# Tuning an antibody against the methyltransferase RsmD

On a helix of the target, one glutamate lay where two arginines and two phenylalanines of the starting antibody converged. The target was 16S rRNA (guanine(966)-N(2))-methyltransferase RsmD from Chloroflexota, and the binder was an antibody Fv. All structures and binding effects described here were inferred by computation, and none was observed experimentally.

Target sequence: MGTQISGGKDRGRRLYSVSADIRPTSQKLRLAIFSILSFLPDSPRVLDLYAGSGTFGLEALSRGAAHADFVEVNARLCKIIHMNIKLLGYQDRAKVIKTKVERSFDTLLTEYEDNFGGHDGGYDLVFLDPPYKNNPWEEVLGNPVWDVLMKPSGVLIAEHSTEMVLKDYYNKLICRQNRNYGDSSITIFKLSAN

Starting antibody: VH: DVKLQESGGGLVQPGGSLKLSCAASGFTFSKFDMSWVRQTPEKRLEWVAYIDSKGGTTYYPDTVKGRFTISRDNAKNTLYLQMNSLKEDTAMYYCARLFNGRSYRFYFRVWGAGTTVTVSS VL: DIQMTQSPSSLSASLGGKVTITCKASQDIGKYLAWYQHKPGKGPRLLIHYAYLLKPGIPSRFSGSGSGRDYSFSISNLEPEDIATYYCLQFESGATFGGGTKLEIK

The predicted pose of the binder on its target:
């Protein structure tokens, strides 16, 4: 059973996936995440960390994102993301970065520099859903690069186990909202004013 | 390939003036903030001027403020440093392309090979 | 102004060995720190930024670490091409270089 795009121009399209996928995301949680897209500037730039088969970033593209970057360490999953990008025709608006998230930041900063000259760029929306076995929160969320890689008006959405209580802040990120959806929760961060 | 080429160094008397140039190629010059950095004879590195991509904002450390002026001509892909009232300013001067991390957080990602300025009586 | 104290000012090491250079900031700089290599006749080269992020093309024998006010840079498996002067740079507020470390291979 492959994941279907739930909204936007590709609504109803079925994506390639791996057979052992995985923890099902609540329908309510998915709807809450994608409702946030309606509050972003038109044609947002999106970053999908721990992308898996790319469901989040592809859904964002279907719903009008101008660009999506996917960070995924697993070569087989990267191939699946590429196949889905081709299936939906997003080759010019998507990029797959095969690396660990913790090691992706130099690549992302280089692309920021190449595309924007070192300022006025960044992502409108960052999404991360790391494997629960890892505890990446301090290293990833506490990274100082977010003050560059996120636009000042940008939003970072962390999907995590409801049992995991994230801090009110991580370096440049401050929690604005937390929502529980059964065993899974999202925490929404914005850049601090300073 | 990205290249920065400094020129205009030389020997100058104390109190004199000199204008350095830096020719940029291999990138869209008008997208990038730029800087001058110098290396003293004691091998210390000192940032001496900053200019934003449009030329509207400049910054200087106290050691050169009022004496040095950074400018740019985006149509010619050229960065300049006008140095006046020269004194303890003997150094190798480097042109540098910046990464601007917002809130005055910038560092130097691409450097030229430098041009030497010698201030001697 | 944020001051940077880099140690040592010079050192000698054997090929294949390991060296460590330190920088201490006068205040917390939040990992806004870079490491540069400088060889005579060339411009400085960025090796590491954000305290630990290795630039593409830089060998993995170079590494950086630290937080707060205290930062370290290491080179393992030293090669002849590593003969250079190394500098840290804080970029939390403005730009301040450390005093530099001249590395020689004996």
């Amino acid at each position: 059973m492959g994941t279907q795009i739930s909204g936007g121009k590709d609504r109803g399209r079925r994506l390639y996936s791996v057979s052992a996928d995985i923890r099902p995301t609540s329908q309510k949680l998915r709807l809450a995440i994608f409702s946030i897209l309606s509050f972003l500037p038109d044609s947002p730039r999106v970053l999908d960390l721990y992308a898996g088969s790319g469901t989040f970033g592809l859904e964002a593209l279907s719903r009008g994102a101008a660009h999506a970057d996917f960070v995924e360490v697993n070569a087989r999953l990267c191939k699946i993301i590429h196949m889905n990008i081709k299936l939906l025709g997003y080759q010019d608006r998507a990029k797959v970065i095969k690396t660990k998230v913790e090691r992706s930041f130099d690549t992302l900063l280089t692309e920021y520099e190449d595309n924007f000259g070192g300022h006025d760029g960044g992502y409108d929306l960052v999404f991360l859903d790391p494997p629960y076995k890892n505890n990446p929160w301090e290293e990833v969320l506490g990274n100082p690069v977010w003050d560059v890689l996120m636009k000042p008006s940008g939003v970072l959405i962390a999907e995590h186990s409801t049992e995991m209580v994230l801090k009110d802040y991580y370096n440049k990120l401050i929690c604005r909202q937390n929502r529980n959806y059964g065993d899974s929760s999202i925490t929404i961060f914005k850049l601090s004013a300073n | 390939d990205v290249k920065l080429q400094e020129s205009g160094g030389g020997l100058v008397q104390p109190g004199g003036s000199l204008k350095l140039s830096c020719a940029a190629s291999g990138f869209t010059f008008s997208k990038f903030d730029m800087s001058w950095v110098r290396q003293t004879p004691e091998k210390r590195l000192e940032w001496v001027a900053y200019i934003d991509s449009k030329g509207g904002t400049t910054y200087y450390p106290d050691t050169v403020k009022g004496r040095f002026t950074i400018s740019r001509d985006n149509a010619k892909n050229t960065l300049y440093l006008q140095m006046n009232s020269l004194k303890e300013d003997t150094a190798m001067y480097y042109c540098a392309r910046l990464f601007n991390g917002r809130s005055y957080r910038f560092y130097f990602r691409v450097w030229g090979a430098g041009t030497t300025v010698t201030v001697s009586s | 102004d944020i001051q940077m104290t880099q140690s040592p000012s010079s050192l000698s090491a054997s090929l294949g060995g390991k060296v460590t250079i330190t920088c201490k900031a006068s205040q917390d700089i939040g990992k806004y720190l870079a490491w540069y290599q400088h060889k005579p006749g060339k411009g400085p080269r960025l090796l590491i930024h954000y305290a630990y992020l290795l630039k593409p093309g830089i060998p993995s024998r170079f590494s950086g670490s630290g937080s707060g006010r205290d930062y370290s840079f290491s080179i393992s498996n030293l090669e002849p091409e590593d003969i250079a002067t190394y500098y840290c740079l804080q970029f939390e507020s403005g730009a301040t270089f450390g005093g530099g470390t001249k590395l020689e291979i004996k």

That glutamate was Glu113, on the same helical face as Asp106 and Leu109. A neighboring helix presented Pro144 and Asp147. Antibody residues are marked HC (heavy chain) or LC (light chain) and numbered sequentially along each chain; unmarked residues are the target's. Each step was made on, and compared with, the best design so far, called the template.

## The CDR-H3 tip and other loop contacts

In step 1, HC Arg102→Trp gave a better predicted binder. The arginine had hydrogen-bonded to the backbone of Gly121, Asp147, Val148 and Met150. Tryptophan kept the Gly121 bond, added one to Tyr112, and rested against Asp120, Lys151 and Pro152. Its broad ring may have made up for the lost bonds by covering more surface. This design became the template.

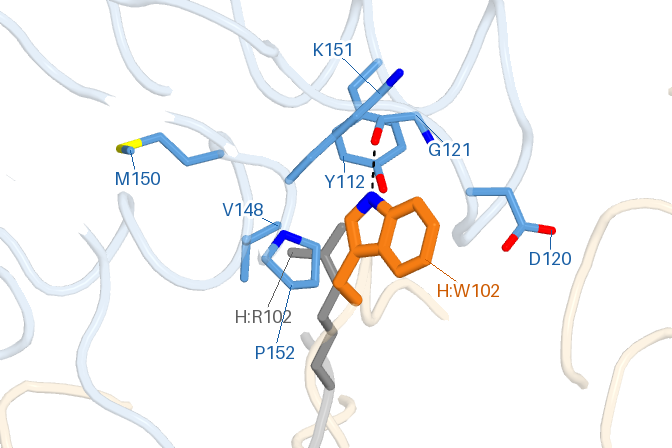
HC Arg102→Trp near Tyr112, Gly121 and Pro152, with the old binder overlaid on the new pose, the old side chain gray, the new one orange and target residues blue. Dashes in these pictures mark polar contacts in a single prediction; a bond that most other predictions lack is treated as absent in the text.

Step 2, HC Gly101→Arg/HC Ser103→Gly/LC Tyr52→Phe, was predicted to be strongly deleterious. HC Gly101 had made a backbone hydrogen bond with Gly118, HC Ser103 had grazed Asp147 and Val148, and LC Tyr52 had bonded to Asn143 and the Glu102 backbone. Phenylalanine lacks tyrosine's hydroxyl, but the variant could not be placed reliably, and no single change could be blamed.

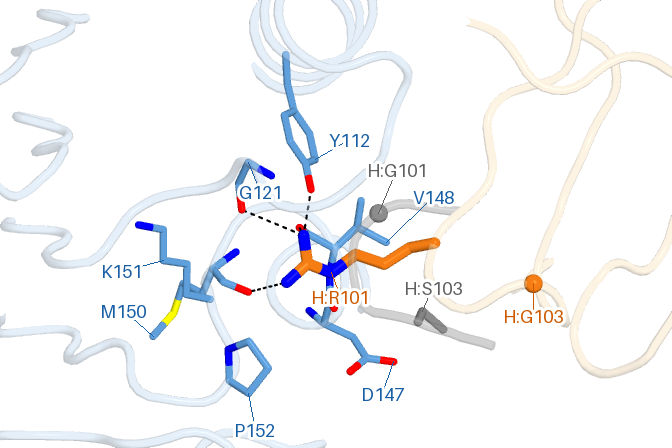
HC Gly101→Arg/HC Ser103→Gly, with Tyr112, Asp147 and Val148 among the target residues.

HC Phe32→Ser/HC Arg109→Val/LC Leu54→Tyr, in step 3, made a much poorer predicted binder, with no dependable pose. HC Phe32 had lain against Glu113, Gly117 and Gly118, HC Arg109 had formed a salt bridge with Glu113, and LC Leu54 had only brushed Asp106. Shrinking two partners of Glu113 at once plausibly contributed.

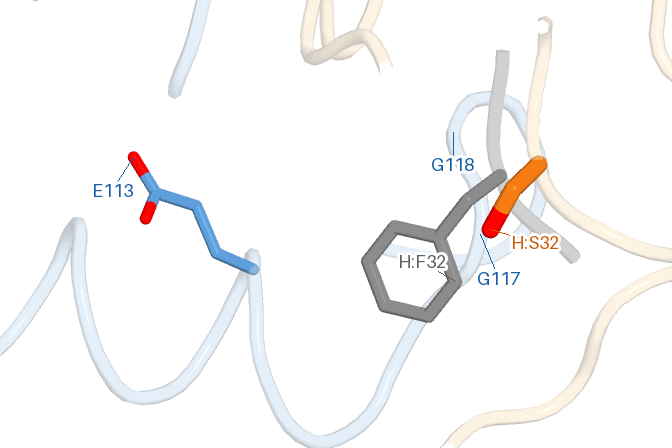
HC Phe32→Ser beside Glu113, Gly117 and Gly118.

Step 4 tested HC Gly101→Arg alone, and it was predicted to be about neutral. In place of the Gly118 bond, arginine reached Tyr112 and the backbone of Gly121, Asp147 and Val148. Meanwhile HC Trp102 lost its contacts with Tyr112 and Asp120, so gains and losses may have cancelled. The template stayed, and this change alone did not account for step 2.

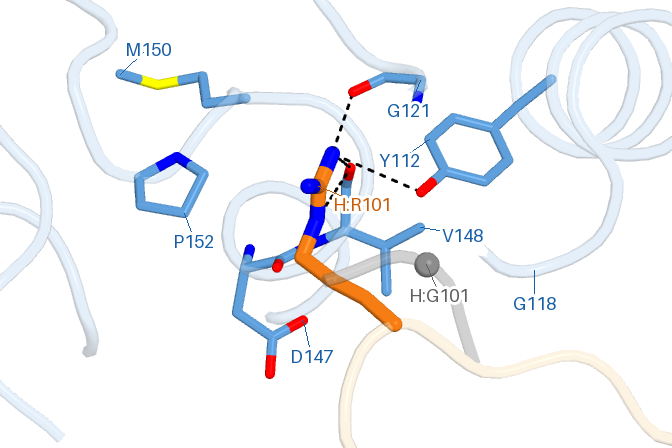
HC Gly101→Arg among Tyr112, Gly121, Asp147 and Val148.

## Around Pro144 and Asp147

In step 5, LC Tyr32→Lys was predicted to be highly deleterious. This CDR-L1 tyrosine had leaned on Pro144 and hydrogen-bonded to both that residue's backbone and Asp147. Lysine could in principle pair with the aspartate, yet no trustworthy pose emerged. The spot probably favored a flat ring with a polar tip over a flexible positive charge.

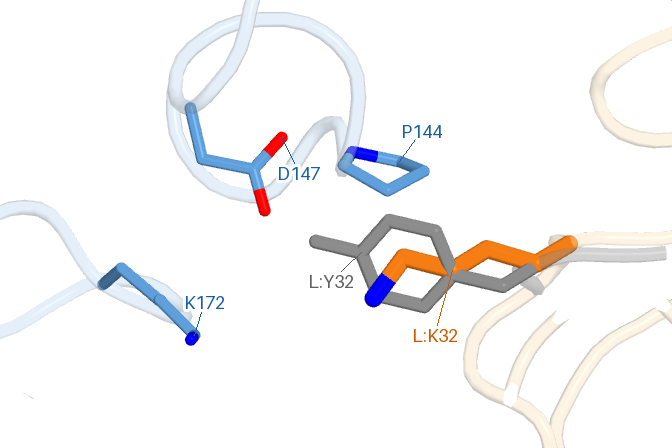
LC Tyr32→Lys with Pro144, Asp147 and Lys172.

Step 6, HC Gly101→Asn, yielded a far poorer predicted binder. The glycine had bonded to Gly118, whereas the variant's placement was too uncertain to interpret. Since arginine was tolerated here, bulk alone was no explanation. Perhaps asparagine disturbed the loop without being long enough to find replacement contacts.

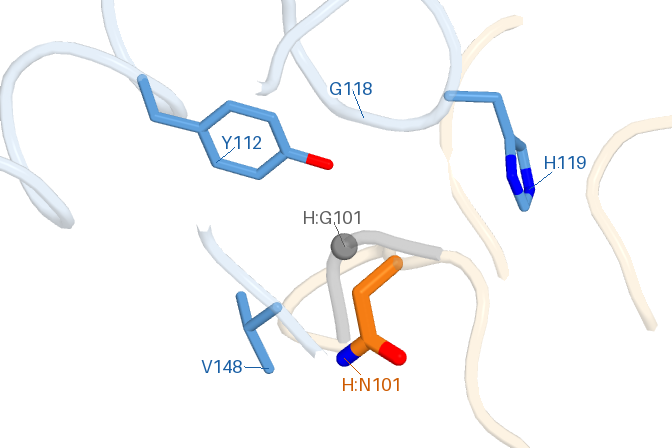
HC Gly101→Asn near Tyr112, Gly118, His119 and Val148.

For step 7, HC Asp33→His/HC Arg105→Lys/LC Lys31→Leu, the predicted effect was severely deleterious. The original residues had supplied, respectively, a hydrogen bond to His119, a salt bridge with Asp147 and packing against Pro144. Lysine preserves arginine's charge but not its forked hydrogen-bonding group. Without a credible pose or separate variants, the cause remained open.

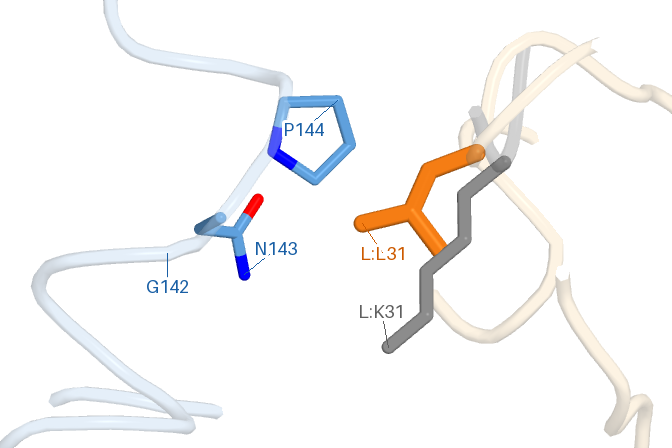
LC Lys31→Leu by Gly142, Asn143 and Pro144, with the variant overlaid on the earlier design's pose.

## CDR-L2 at Asp106

LC Pro56→Asn, in step 8, was predicted to be beneficial. Proline had simply rested against Asp106, while asparagine hydrogen-bonded to it through the binder's backbone. Proline has no backbone NH, so replacing it likely supplied a donor suited to this acidic residue. The new template carried LC Asn56 together with HC Trp102.

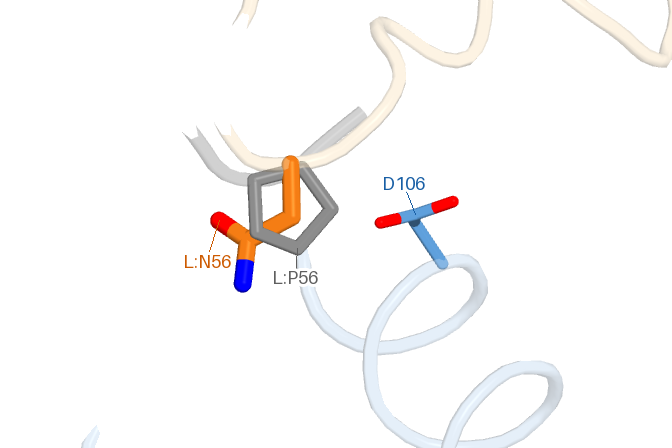
LC Pro56→Asn next to Asp106.

## CDR-H3 and the light-chain framework across both helices

Step 9, HC Arg105→Gly, produced a much poorer predicted binder. Arginine had formed a salt bridge with Asp147, despite lying near the positive Lys172. Glycine made no lasting contact, and heavy-chain contacts with Gly118 and His119 were also lost. The bridge apparently outweighed any repulsion, though glycine may also have loosened the loop.

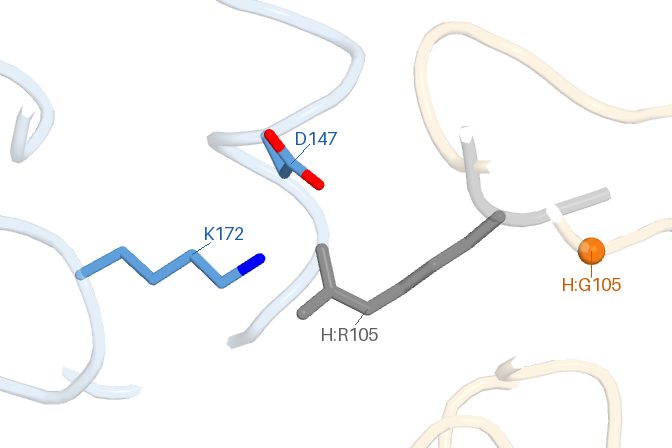
HC Arg105→Gly with Asp147 and Lys172.

In step 10, HC Tyr107→Leu was predicted to be deleterious. The tyrosine had only skimmed the target's Leu109, and its replacement made no persistent contact. The whole pose shifted, gaining contacts with Tyr112, Pro144 and Asp147 but losing others at Gly118 and His119. The ring may have supported the shape of CDR-H3.

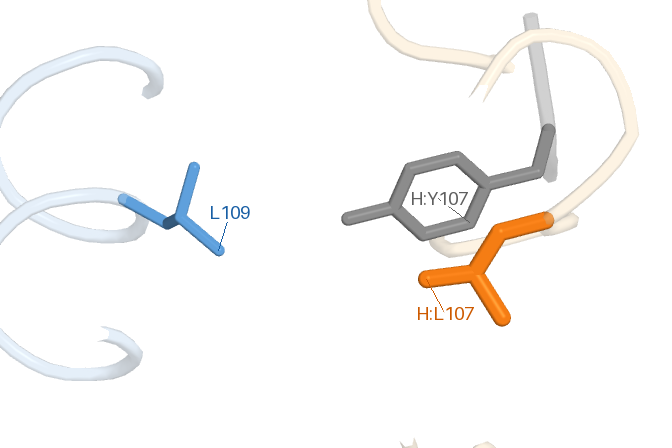
HC Tyr107→Leu near the target's Leu109.

A far poorer predicted binder came from step 11, LC His49→Lys. This framework histidine had hydrogen-bonded to Asp106. Lysine formed salt bridges with Asp106 and Glu113 and touched Leu109, but HC Phe32 lost its hold on Glu113 and Gly118. The new bridges may have come at the expense of the surrounding fit.

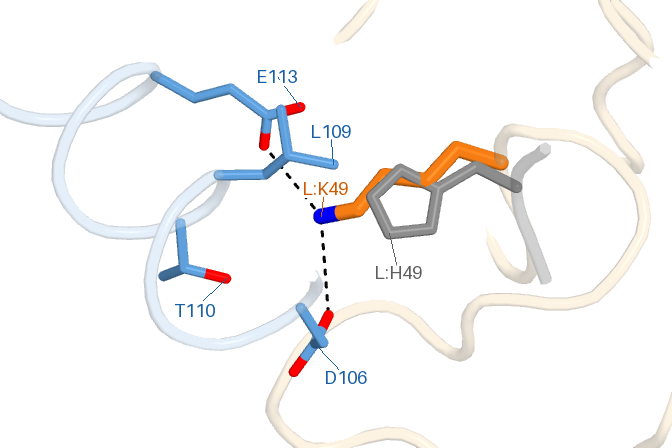
LC His49→Lys with Asp106, Leu109, Thr110 and Glu113.

Step 12, HC Ser103→Ile, was predicted to be strongly deleterious. Serine had made only glancing contact with Asp147, whereas isoleucine pressed against it. The contacts did not clearly explain so large an effect, although a hydrocarbon beside a carboxylate can displace water without replacing its hydrogen bonds.

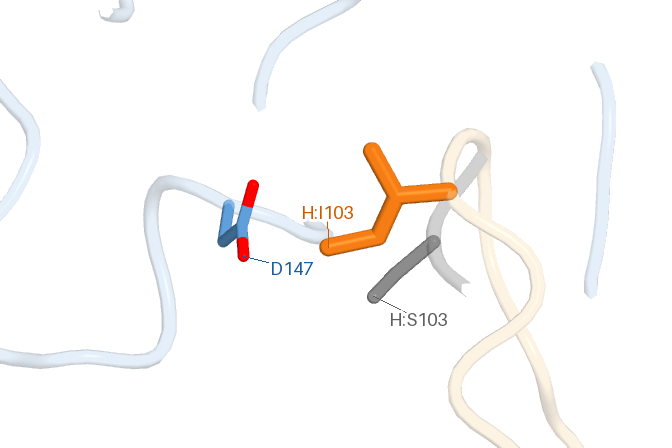
HC Ser103→Ile beside Asp147.

## Glu113 and the interface rim

With HC Arg109→His, step 13 gave a much poorer predicted binder. Arginine had lain against Glu113 and formed a salt bridge with it. Histidine, shorter and mostly uncharged, scarcely reached the glutamate, and contacts with Gly118 and His119 disappeared too. This suggested a need for length and positive charge, consistent with the valine variant in step 3.

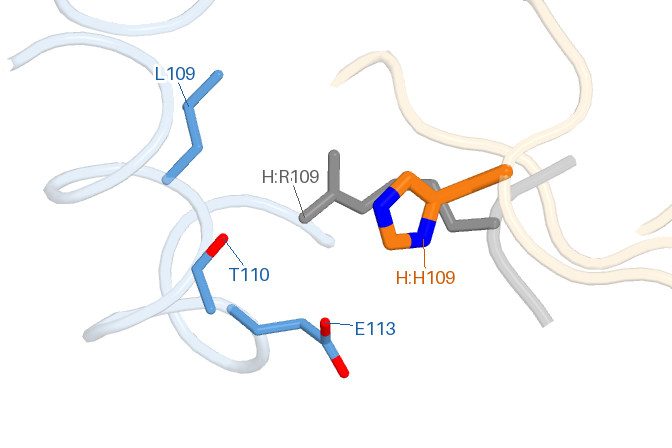
HC Arg109→His facing the target's Leu109, Thr110 and Glu113.

Step 14, HC Phe32→Arg/HC Trp102→Arg/LC Gly30→Asn, was predicted to be beneficial. HC Arg32 still lay against Glu113 and exchanged packing on Gly117 and Gly118 for salt bridges with Glu113 and Asp114. The restored HC Arg102 gave up tryptophan's contacts with Asp120, Gly121 and Lys151, but bonded to the backbone of Asp147 and Met150. LC Asn30 hydrogen-bonded to Asn171, which glycine had hardly touched.

Elsewhere, HC Arg109 gained Asp106 and Thr110 as partners, while bonds to Gly118 and His119 were lost. Better charge matching was a plausible reason for the gain, but no change could be credited alone. All three were kept.

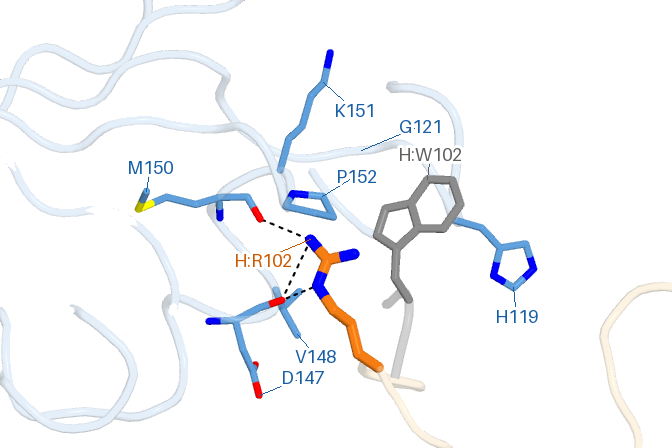
HC Trp102→Arg near Asp147, Met150 and Pro152, with the old binder overlaid on the new pose.

## What the target favored

The step 14 design was the best overall, a far better predicted binder than the start, with a confidently modelled interface. Its net changes were HC Phe32→Arg/LC Gly30→Asn/LC Pro56→Asn.

Final antibody: VH: DVKLQESGGGLVQPGGSLKLSCAASGFTFSKRDMSWVRQTPEKRLEWVAYIDSKGGTTYYPDTVKGRFTISRDNAKNTLYLQMNSLKEDTAMYYCARLFNGRSYRFYFRVWGAGTTVTVSS VL: DIQMTQSPSSLSASLGGKVTITCKASQDINKYLAWYQHKPGKGPRLLIHYAYLLKNGIPSRFSGSGSGRDYSFSISNLEPEDIATYYCLQFESGATFGGGTKLEIK

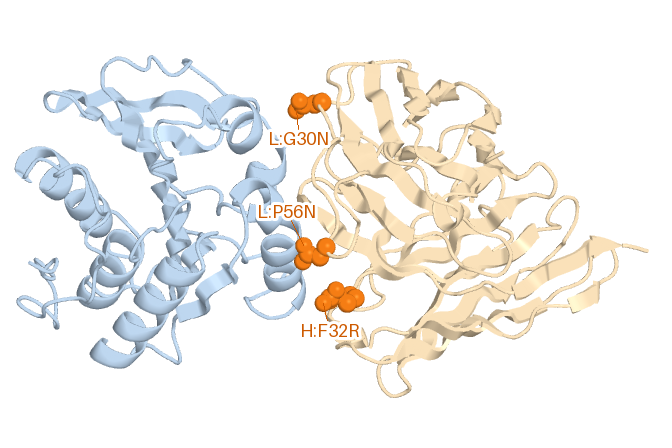
The whole final complex, with the target pale blue, the binder pale orange and side chains that differ from the start as orange spheres.

The predictions favored long, positive side chains facing the acidic residues: HC Arg109 at Asp106 and Glu113, HC Arg105 at Asp147 and, as part of a combination, HC Arg32 at Glu113 and Asp114. They also favored a backbone donor toward Asp106 at LC position 56, and a hydroxyl-bearing ring over Pro144 at LC position 32. HC position 102 accommodated tryptophan or arginine, depending on context. HC Phe99 and LC Tyr50, never varied, covered the hydrophobic patch around Leu109.

The predictions disfavored shortening HC Arg105 or HC Arg109, removing the ring of HC Tyr107, and placing asparagine at HC position 101 or isoleucine at HC position 103. Positive charge was not enough by itself: lysine at LC position 32 or 49 was predicted to be strongly deleterious, even with acidic partners nearby.